The binder covers a helix, neighbouring strands and nearby loop residues on the putative small nuclear ribonucleoprotein Sm D2 of Giardia intestinalis, a surface mixing hydrophobic and charged side chains. All structures and outcomes here are computed, and none has been tested experimentally.

Target: MSNKASDSPYMFFDEALALRKPVLVQLRSGRFITGVLKAYDRHLNLVFSEATETWEENGIEYTEERKNFMLRGDNVIMVVSNS

Starting antibody Fv: VH: QITLKESGPTLVKPTQTLTLTCTFSGFSLSTYRTDVSWIRQPPGKALEWLASILSSGSTTNNPSLKSRLTVTKDTSKNQVVLTMTNMDPVDTATYYCARIAWDGGMIPGFGIWGQGTLVTVSS VL: DIQMTQSPSSLSTSVGDRVTITCRASQDIDDDLAWYQQKPGKAPKLLIYAADNLESGVASRFSGSGSGTDFTFTISSLQPEDVATYFCQQNYGLPPTFGQGTKLEIK

The predicted pose of the binder on its target:
Amino acid sequence: MSNKASDSPYMFFDEALALRKPVLVQLRSGRFITGVLKAYDRHLNLVFSEATETWEENGIEYTEERKNFMLRGDNVIMVVSNS
Amino acid sequence: QITLKESGPTLVKPTQTLTLTCTFSGFSLSTYRTDVSWIRQPPGKALEWLASILSSGSTTNNPSLKSRLTVTKDTSKNQVVLTMTNMDPVDTATYYCARIAWDGGMIPGFGIWGQGTLVTVSS
Amino acid sequence: DIQMTQSPSSLSTSVGDRVTITCRASQDIDDDLAWYQQKPGKAPKLLIYAADNLESGVASRFSGSGSGTDFTFTISSLQPEDVATYFCQQNYGLPPTFGQGTKLEIK
């Protein structure tokens, strides 16, 4: 059992994992990922089982479904959990 | 070693409210956070997850039972409490509390379980 | 809810035999599947998680495999203490759900 009492950034991800709540991730590229988090590591790399990627080009919004992918933590700007 | 024990009434009447307590022990070495789920098993049937409460206090209930369930914790007593309203004979089951397991940033499942307590709902 | 269907519902075999139990999910759950052992009158014990990872302290004769919708649990050489009911559980969606179980007995 890991001690997570003082790990406030990890508490956010632990709640998303344990409660199976979708998160919205803003990427440096301007793209967004919405999905249910499967795992994360100490570098905040994120693994999703299923997710929706959304982006805009020339005023047109695009959407793509993704499965079983890892998102490198250094590409993440912000993560939002809808409680 | 962390251990869990369920306690509460073994017989309730239909429409009554069930209150079960999960008591934790074995924290003396360094563990201050425990994430807990309540899970039940009707006689001869599959296990059914009821609700979870995290060390943060955040909770989630099984949607099929949503308004009937309340889970709270009392950190001063090392206890987690399940309240389930409007009991019915179909709610007869063995009730377990279980600790959510963590392996780094992932959840393997329910790693430590209490012994369980049988709750019978009948007139 | 994601339905988990186990096969067979019961199995009777001999000490030393290889045992195979299957679990099917009603949708793709990736590898988010756990296997539990429940001996009569006892709480479930986690044996395998993420389809094929052996929990610490669990005997090496137990193993798991699969991904997607079809999963297999194996006991390489049945021992007398393995008499129990075995359950799969998906940890992919909410609520987490369990298979109906497979009751394993010794002939």

H: and L: mark the binder's heavy and light chains, each numbered sequentially; unprefixed residues are the target's. Each mutant is made from and compared with the reference, the best design so far.

## Mutant 1

Problem: H:R33 touches K4, L:D32 touches K38, and H:S30 has no steady partner. True or false: S to L at position H:30, R to Q at H:33 and D to Y at L:32 weaken predicted binding.

Solution: True, predicted binding weakens. No reliable pose emerges, so the cause is unclear.

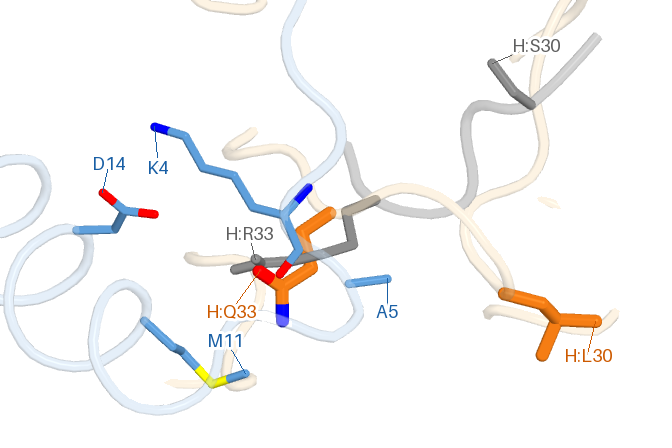
H:R33 to Q and H:S30 to L, overlaid on the reference pose near K4, A5, M11 and D14, with old side chains gray, new ones orange and target residues blue. These views use one predicted model apiece and draw its polar contacts as dashes; the text goes by what most predictions agree on, which may be fewer bonds.

## Mutant 2

Problem: L:Y92 rests against S49 and E50, hydrogen-bonding to the latter. Explain what Y to Q at position L:92 does to binding.

Solution: It impairs predicted binding and leaves the pose uncertain. Glutamine can also hydrogen-bond, so tyrosine's ring and reach probably matter.

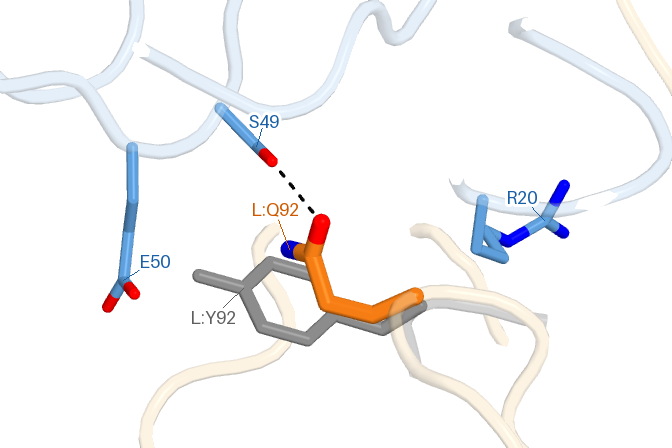
L:Y92 to Q beside R20, S49 and E50.

## Mutant 3

Problem: H:Y32 grazes A5, and L:P96 has no lasting contact. Would Y to I at position H:32 with P to D at L:96 strengthen the grip?

Solution: Yes, predicted binding strengthens, and this becomes the reference. H:I32 has no steady partner, while L:D96 forms a salt bridge with R20, the likelier source of the gain. L:L94 picks up L19, and contacts with M1 and K4 lapse.

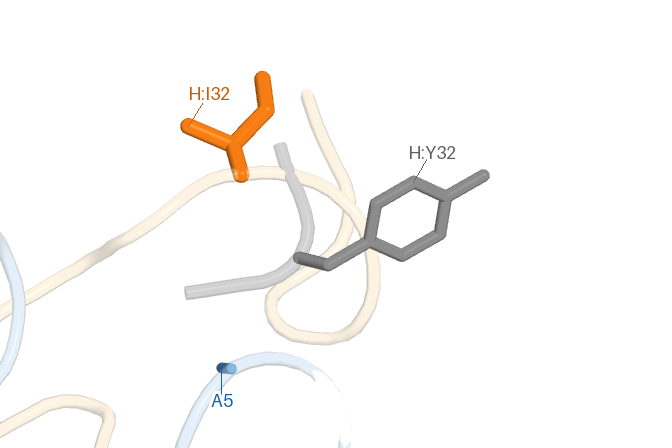
H:Y32 to I near A5.

## Mutant 4

Problem: H:R33 now pairs with D14, L:N91 brushes R20, and L:Y92 holds S49 and E50. Would R to S at position H:33, N to K at L:91 and Y to T at L:92 give a stronger or weaker candidate?

Solution: Much weaker, the prediction suggests, with no dependable pose. Removing both a salt bridge and the tyrosine ring may be responsible.

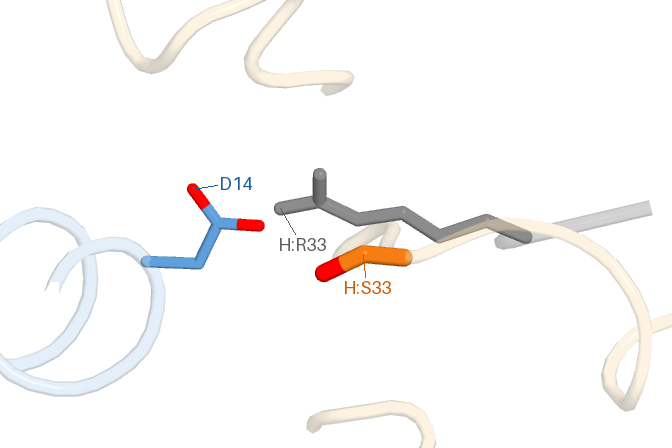
H:R33 to S near D14, overlaid on the reference pose.

## Mutant 5

Problem: H:L54 lies against E15, A18 and L19, and H:G105 hydrogen-bonds to Y40, backbone to backbone. True or false: L to W at position H:54 with G to F at H:105 weakens binding.

Solution: True, predicted binding falls sharply. The binder cannot be placed reliably; perhaps the large rings crowd closely fitting sites.

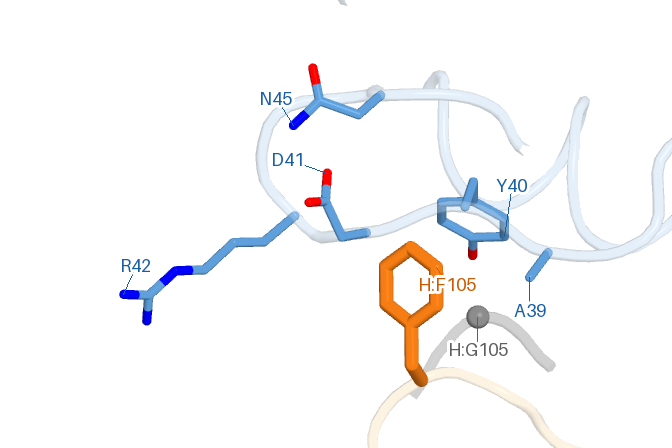
H:G105 to F near A39, Y40 and D41, overlaid on the reference pose.

## Mutant 6

Problem: H:W102 covers D14, L17 and A18, while L:Y92 meets S49 and E50. Explain what W to K at position H:102 with Y to S at L:92 does.

Solution: The pair impairs modelled binding, and the pose shifts. H:K102 finds no steady contact, L:S92 only skims R20, H:T60 leaves L19, and H:R33 gains Y10. Losing two broad aromatic surfaces is the probable cost.

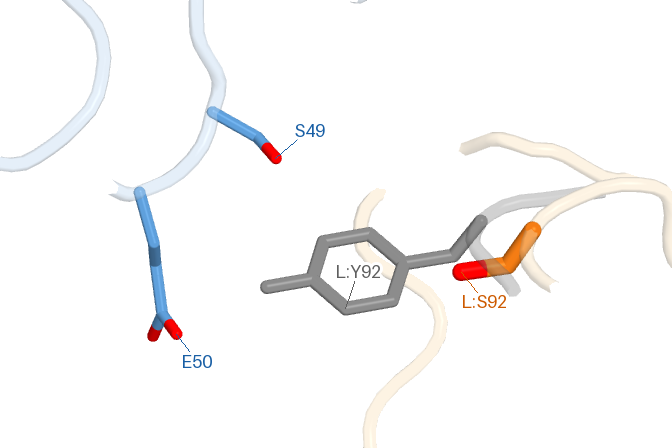
L:Y92 to S beside S49 and E50.

## Mutant 7

Problem: In CDR-H3, H:W102 covers the helix, H:G105 bonds to Y40, and H:M106 grazes L17, K38 and A39. Would W to F at position H:102, G to D at H:105 and M to G at H:106 strengthen the grip?

Solution: No, the predicted grip is far weaker and the pose unresolved. Moving the glycine may reshape the loop that meets Y40.

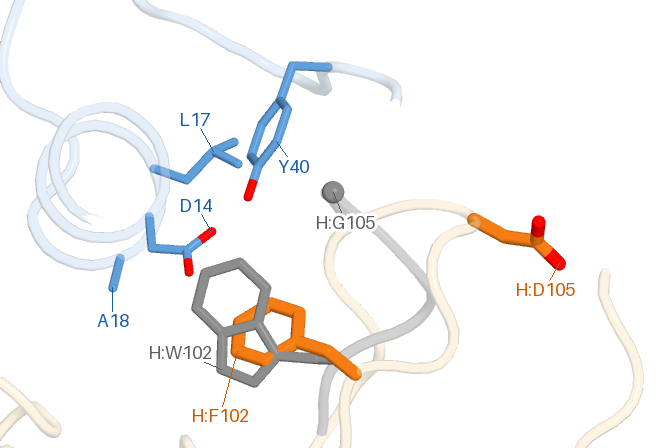
H:W102 to F and H:G105 to D, overlaid on the reference pose near D14, L17, A18 and Y40.

## Mutant 8

Problem: H:I107 sits on L17 and A18, L:D30 hydrogen-bonds to N68, and L:Y92 holds S49 and E50. Would I to M at position H:107, D to Y at L:30 and Y to R at L:92 give a stronger or weaker candidate?

Solution: Far weaker, by prediction. No trustworthy pose shows why, though replacing L:Y92 has already hurt on its own.

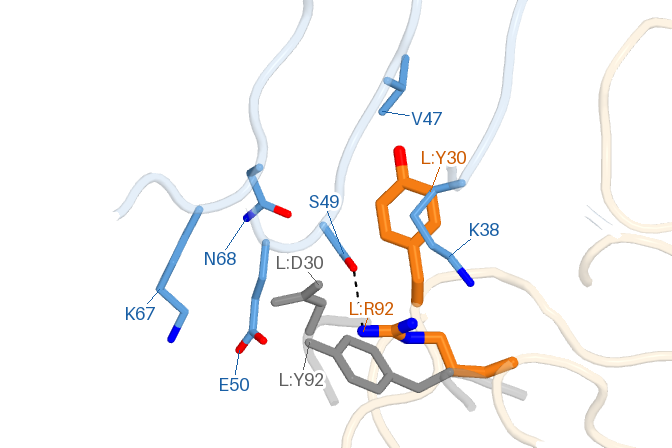
L:Y92 to R and L:D30 to Y near K38, S49, E50 and N68.

## Mutant 9

Problem: L:G93 lightly touches R20. True or false: G to E at position L:93 makes a weaker binder.

Solution: False, it is predicted to be stronger and becomes the reference. L:E93 still only grazes R20, so contacts do not explain the gain. Longer-range charge attraction or a stiffer loop might.

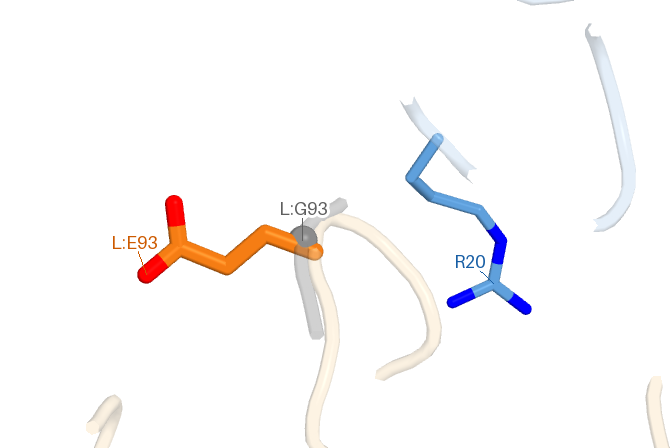
L:G93 to E beside R20.

## Mutant 10

Problem: H:S55 skims A5, and L:N91 skims R20. Explain what S to H at position H:55 with N to G at L:91 does.

Solution: It greatly impairs computed binding. H:H55 meets M11 and the L:G91 backbone bonds to R20, but H:R33 loses a hydrogen bond to Y40. That loss, or a floppier CDR-L3, may outweigh the new contacts.

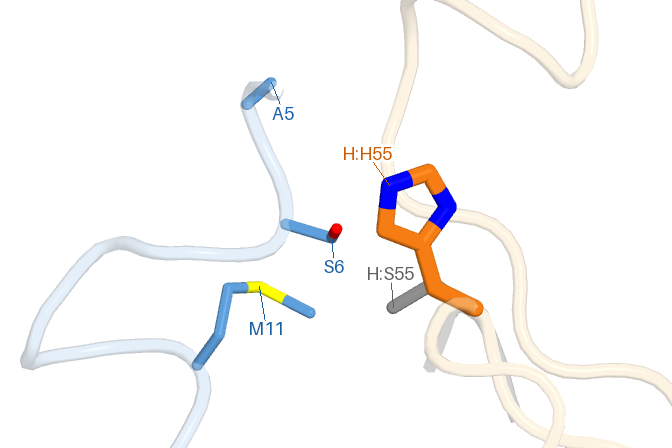
H:S55 to H near A5, S6 and M11.

## Mutant 11

Problem: H:T31 lacks a steady partner, L:N91 brushes R20, and L:L94 leans on L19 and R20. Would T to R at position H:31, N to H at L:91 and L to Y at L:94 strengthen the grip?

Solution: No, the modelled grip weakens greatly, and no convincing pose remains. Two added rings may overcrowd the space around R20.

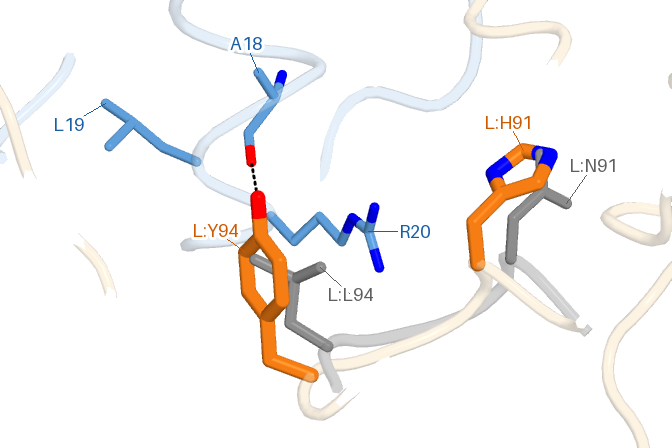
L:L94 to Y and L:N91 to H near A18, L19 and R20.

## Mutant 12

Problem: H:I32 now touches A5, H:S58 hydrogen-bonds to E15, and H:P108 has no steady contact. Would I to R at position H:32, S to K at H:58 and P to A at H:108 give a stronger or weaker candidate?

Solution: Stronger, the prediction suggests, and all three substitutions carry forward. H:R32 lies on M11, salt-bridges D14 and hydrogen-bonds to Y40. H:K58 salt-bridges E15 and hydrogen-bonds to S83. H:A108 finds no partner, and H:T60 leaves L19. Long, positive side chains probably suit the helix's two acids.

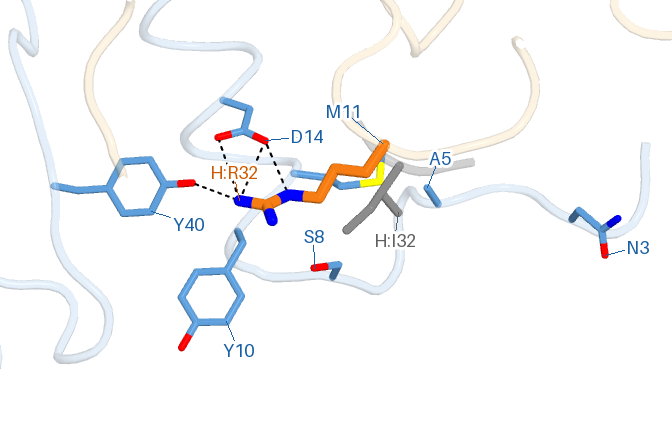
H:I32 to R near A5, M11, D14 and Y40.

## Mutant 13

Problem: H:W102 covers D14 and L17, and L:E93 grazes R20. True or false: W to F at position H:102 with E to T at L:93 weakens binding.

Solution: True, it is expected to weaken. Both new residues keep those contacts, though H:R32 loses M11. The smaller ring or the missing negative charge could be responsible.

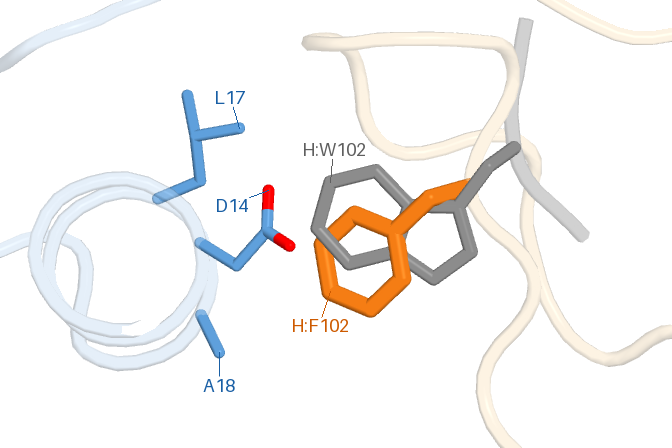
H:W102 to F beside D14, L17 and A18.

## Mutant 14

Problem: H:S30 just reaches N3. Explain what S to G at position H:30 does to binding.

Solution: It leaves predicted binding about unchanged, and the reference stays. Glycine makes no steady contact, suggesting that serine's glancing one contributes little.

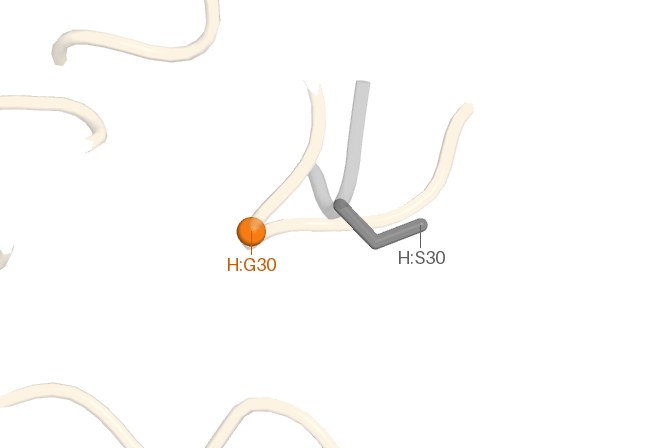
H:S30 to G, with no target residue close enough to draw.

## Mutant 15

Problem: H:S56 hydrogen-bonds to E15 and L:D30 to N68, while L:L94 leans on R20. Would S to F at position H:56, D to R at L:30 and L to E at L:94 strengthen the grip?

Solution: No, predicted binding is far weaker. H:F56 meets E15 and L19, L:R30 meets S49, and L:E94 salt-bridges R20. These apparently cannot repay the losses: both original hydrogen bonds, H:K58's bond to S83 and H:L54's contact with E15.

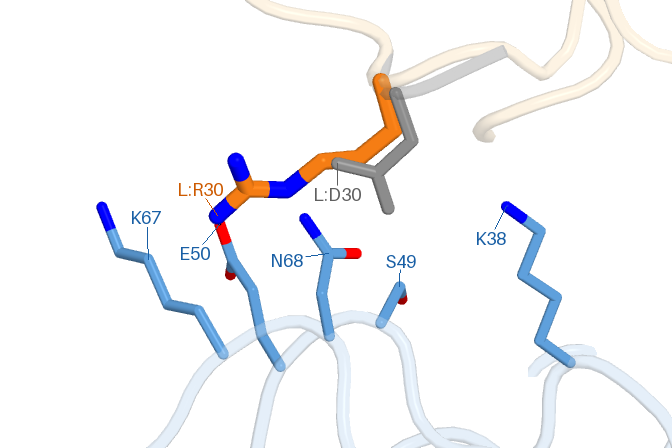
L:D30 to R near K38, S49, K67 and N68.

## Mutant 16

Problem: H:R32 engages M11, D14 and Y40. Would R to A at position H:32 give a stronger or weaker candidate?

Solution: Weaker, as modelled. Alanine merely brushes K4 and A5, and H:K58 loses S83, although H:T60 regains L19 and L:Y92 regains S49. This lone substitution isolates arginine's contribution, which probably comes from reach and charge.

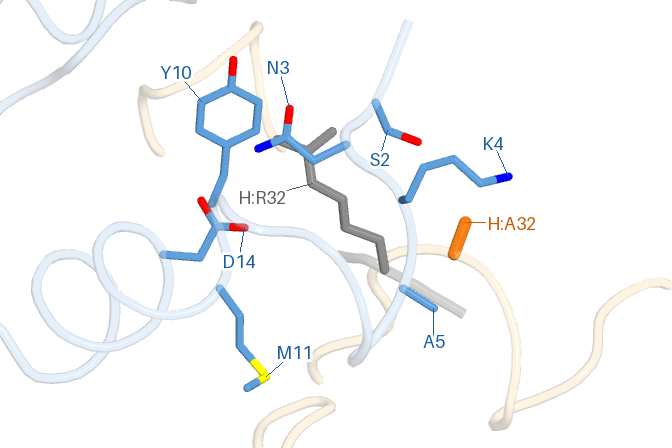
H:R32 to A near K4, A5, M11 and D14.

## Mutant 17

Problem: H:R32 holds M11, D14 and Y40, and L:D96 pairs with R20. True or false: R to I at position H:32 with D to R at L:96 weakens binding.

Solution: True, computed binding weakens. H:I32 has no stable partner. New hydrogen bonds join L:R96 to A18's backbone, L:D30 to S49 and L:Y92's backbone to R20, but seemingly cannot replace two salt bridges.

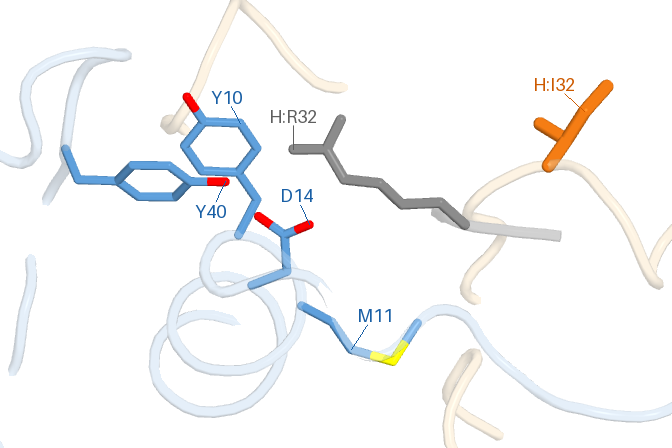
H:R32 to I near Y10, M11, D14 and Y40.

## Mutant 18

Problem: H:R32, H:K58 and L:D96 form salt bridges with D14, E15 and R20, respectively. Explain what R to Y at position H:32, K to S at H:58 and D to P at L:96 do.

Solution: These reversions impair predicted binding and shift the pose. H:Y32 rests on N3, H:S58 hydrogen-bonds to E15, and L:P96 lacks steady contact. H:T60 gains L19 and L:Y92 gains R20 and S49, but losing three charge pairs probably dominates.

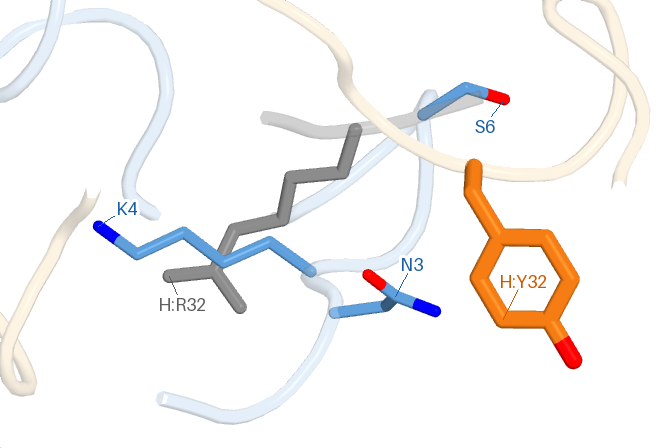
H:R32 to Y near N3, K4 and S6, with the reference overlaid on the new pose.

## What the target wants

Mutant 12 is the best design, predicted to bind far better than the start, with moderate confidence in its interface. It carries the new residues H:R32, H:K58, H:A108, L:E93 and L:D96.

Final design: VH: QITLKESGPTLVKPTQTLTLTCTFSGFSLSTRRTDVSWIRQPPGKALEWLASILSSGKTTNNPSLKSRLTVTKDTSKNQVVLTMTNMDPVDTATYYCARIAWDGGMIAGFGIWGQGTLVTVSS VL: DIQMTQSPSSLSTSVGDRVTITCRASQDIDDDLAWYQQKPGKAPKLLIYAADNLESGVASRFSGSGSGTDFTFTISSLQPEDVATYFCQQNYELPDTFGQGTKLEIK

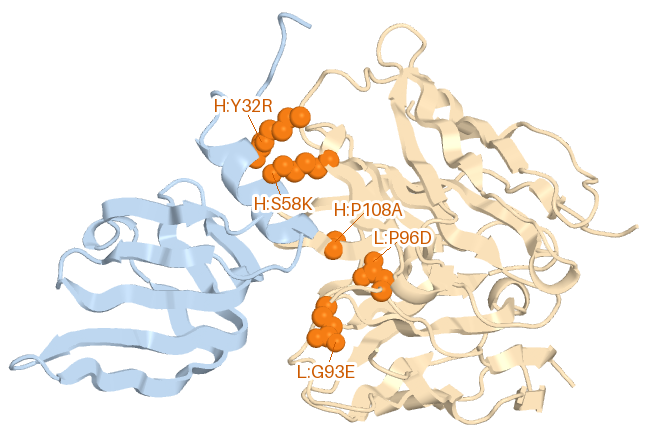
The final complex, with the target pale blue, the binder pale orange and side chains that differ from the start as orange spheres.

The predictions favor matched charges around a hydrophobic centre. On the helix, D14 and E15 take long, positive side chains at H:32, H:33 and H:58, plus a hydrogen bond from H:S56. H:L54, H:W102 and H:I107 together cover L17, A18 and L19, while H:G105 meets Y40's backbone.

On the light chain, they favor acids facing the target's bases: L:D96 and L:E93 near R20, L:D31 at K38 and L:D28 at K67. L:L94 and the L:N91 backbone also hold R20, L:D30 bonds to N68, and aromatic L:Y92 bonds to E50.

Single substitutions support H:R32, L:Y92 and L:E93; the rest is inferred from contacts and combined substitutions. The predictions discourage shrinking the contacting aromatics, replacing H:G105, adding rings along CDR-H2, and trading established salt bridges or hydrogen bonds for scattered new contacts.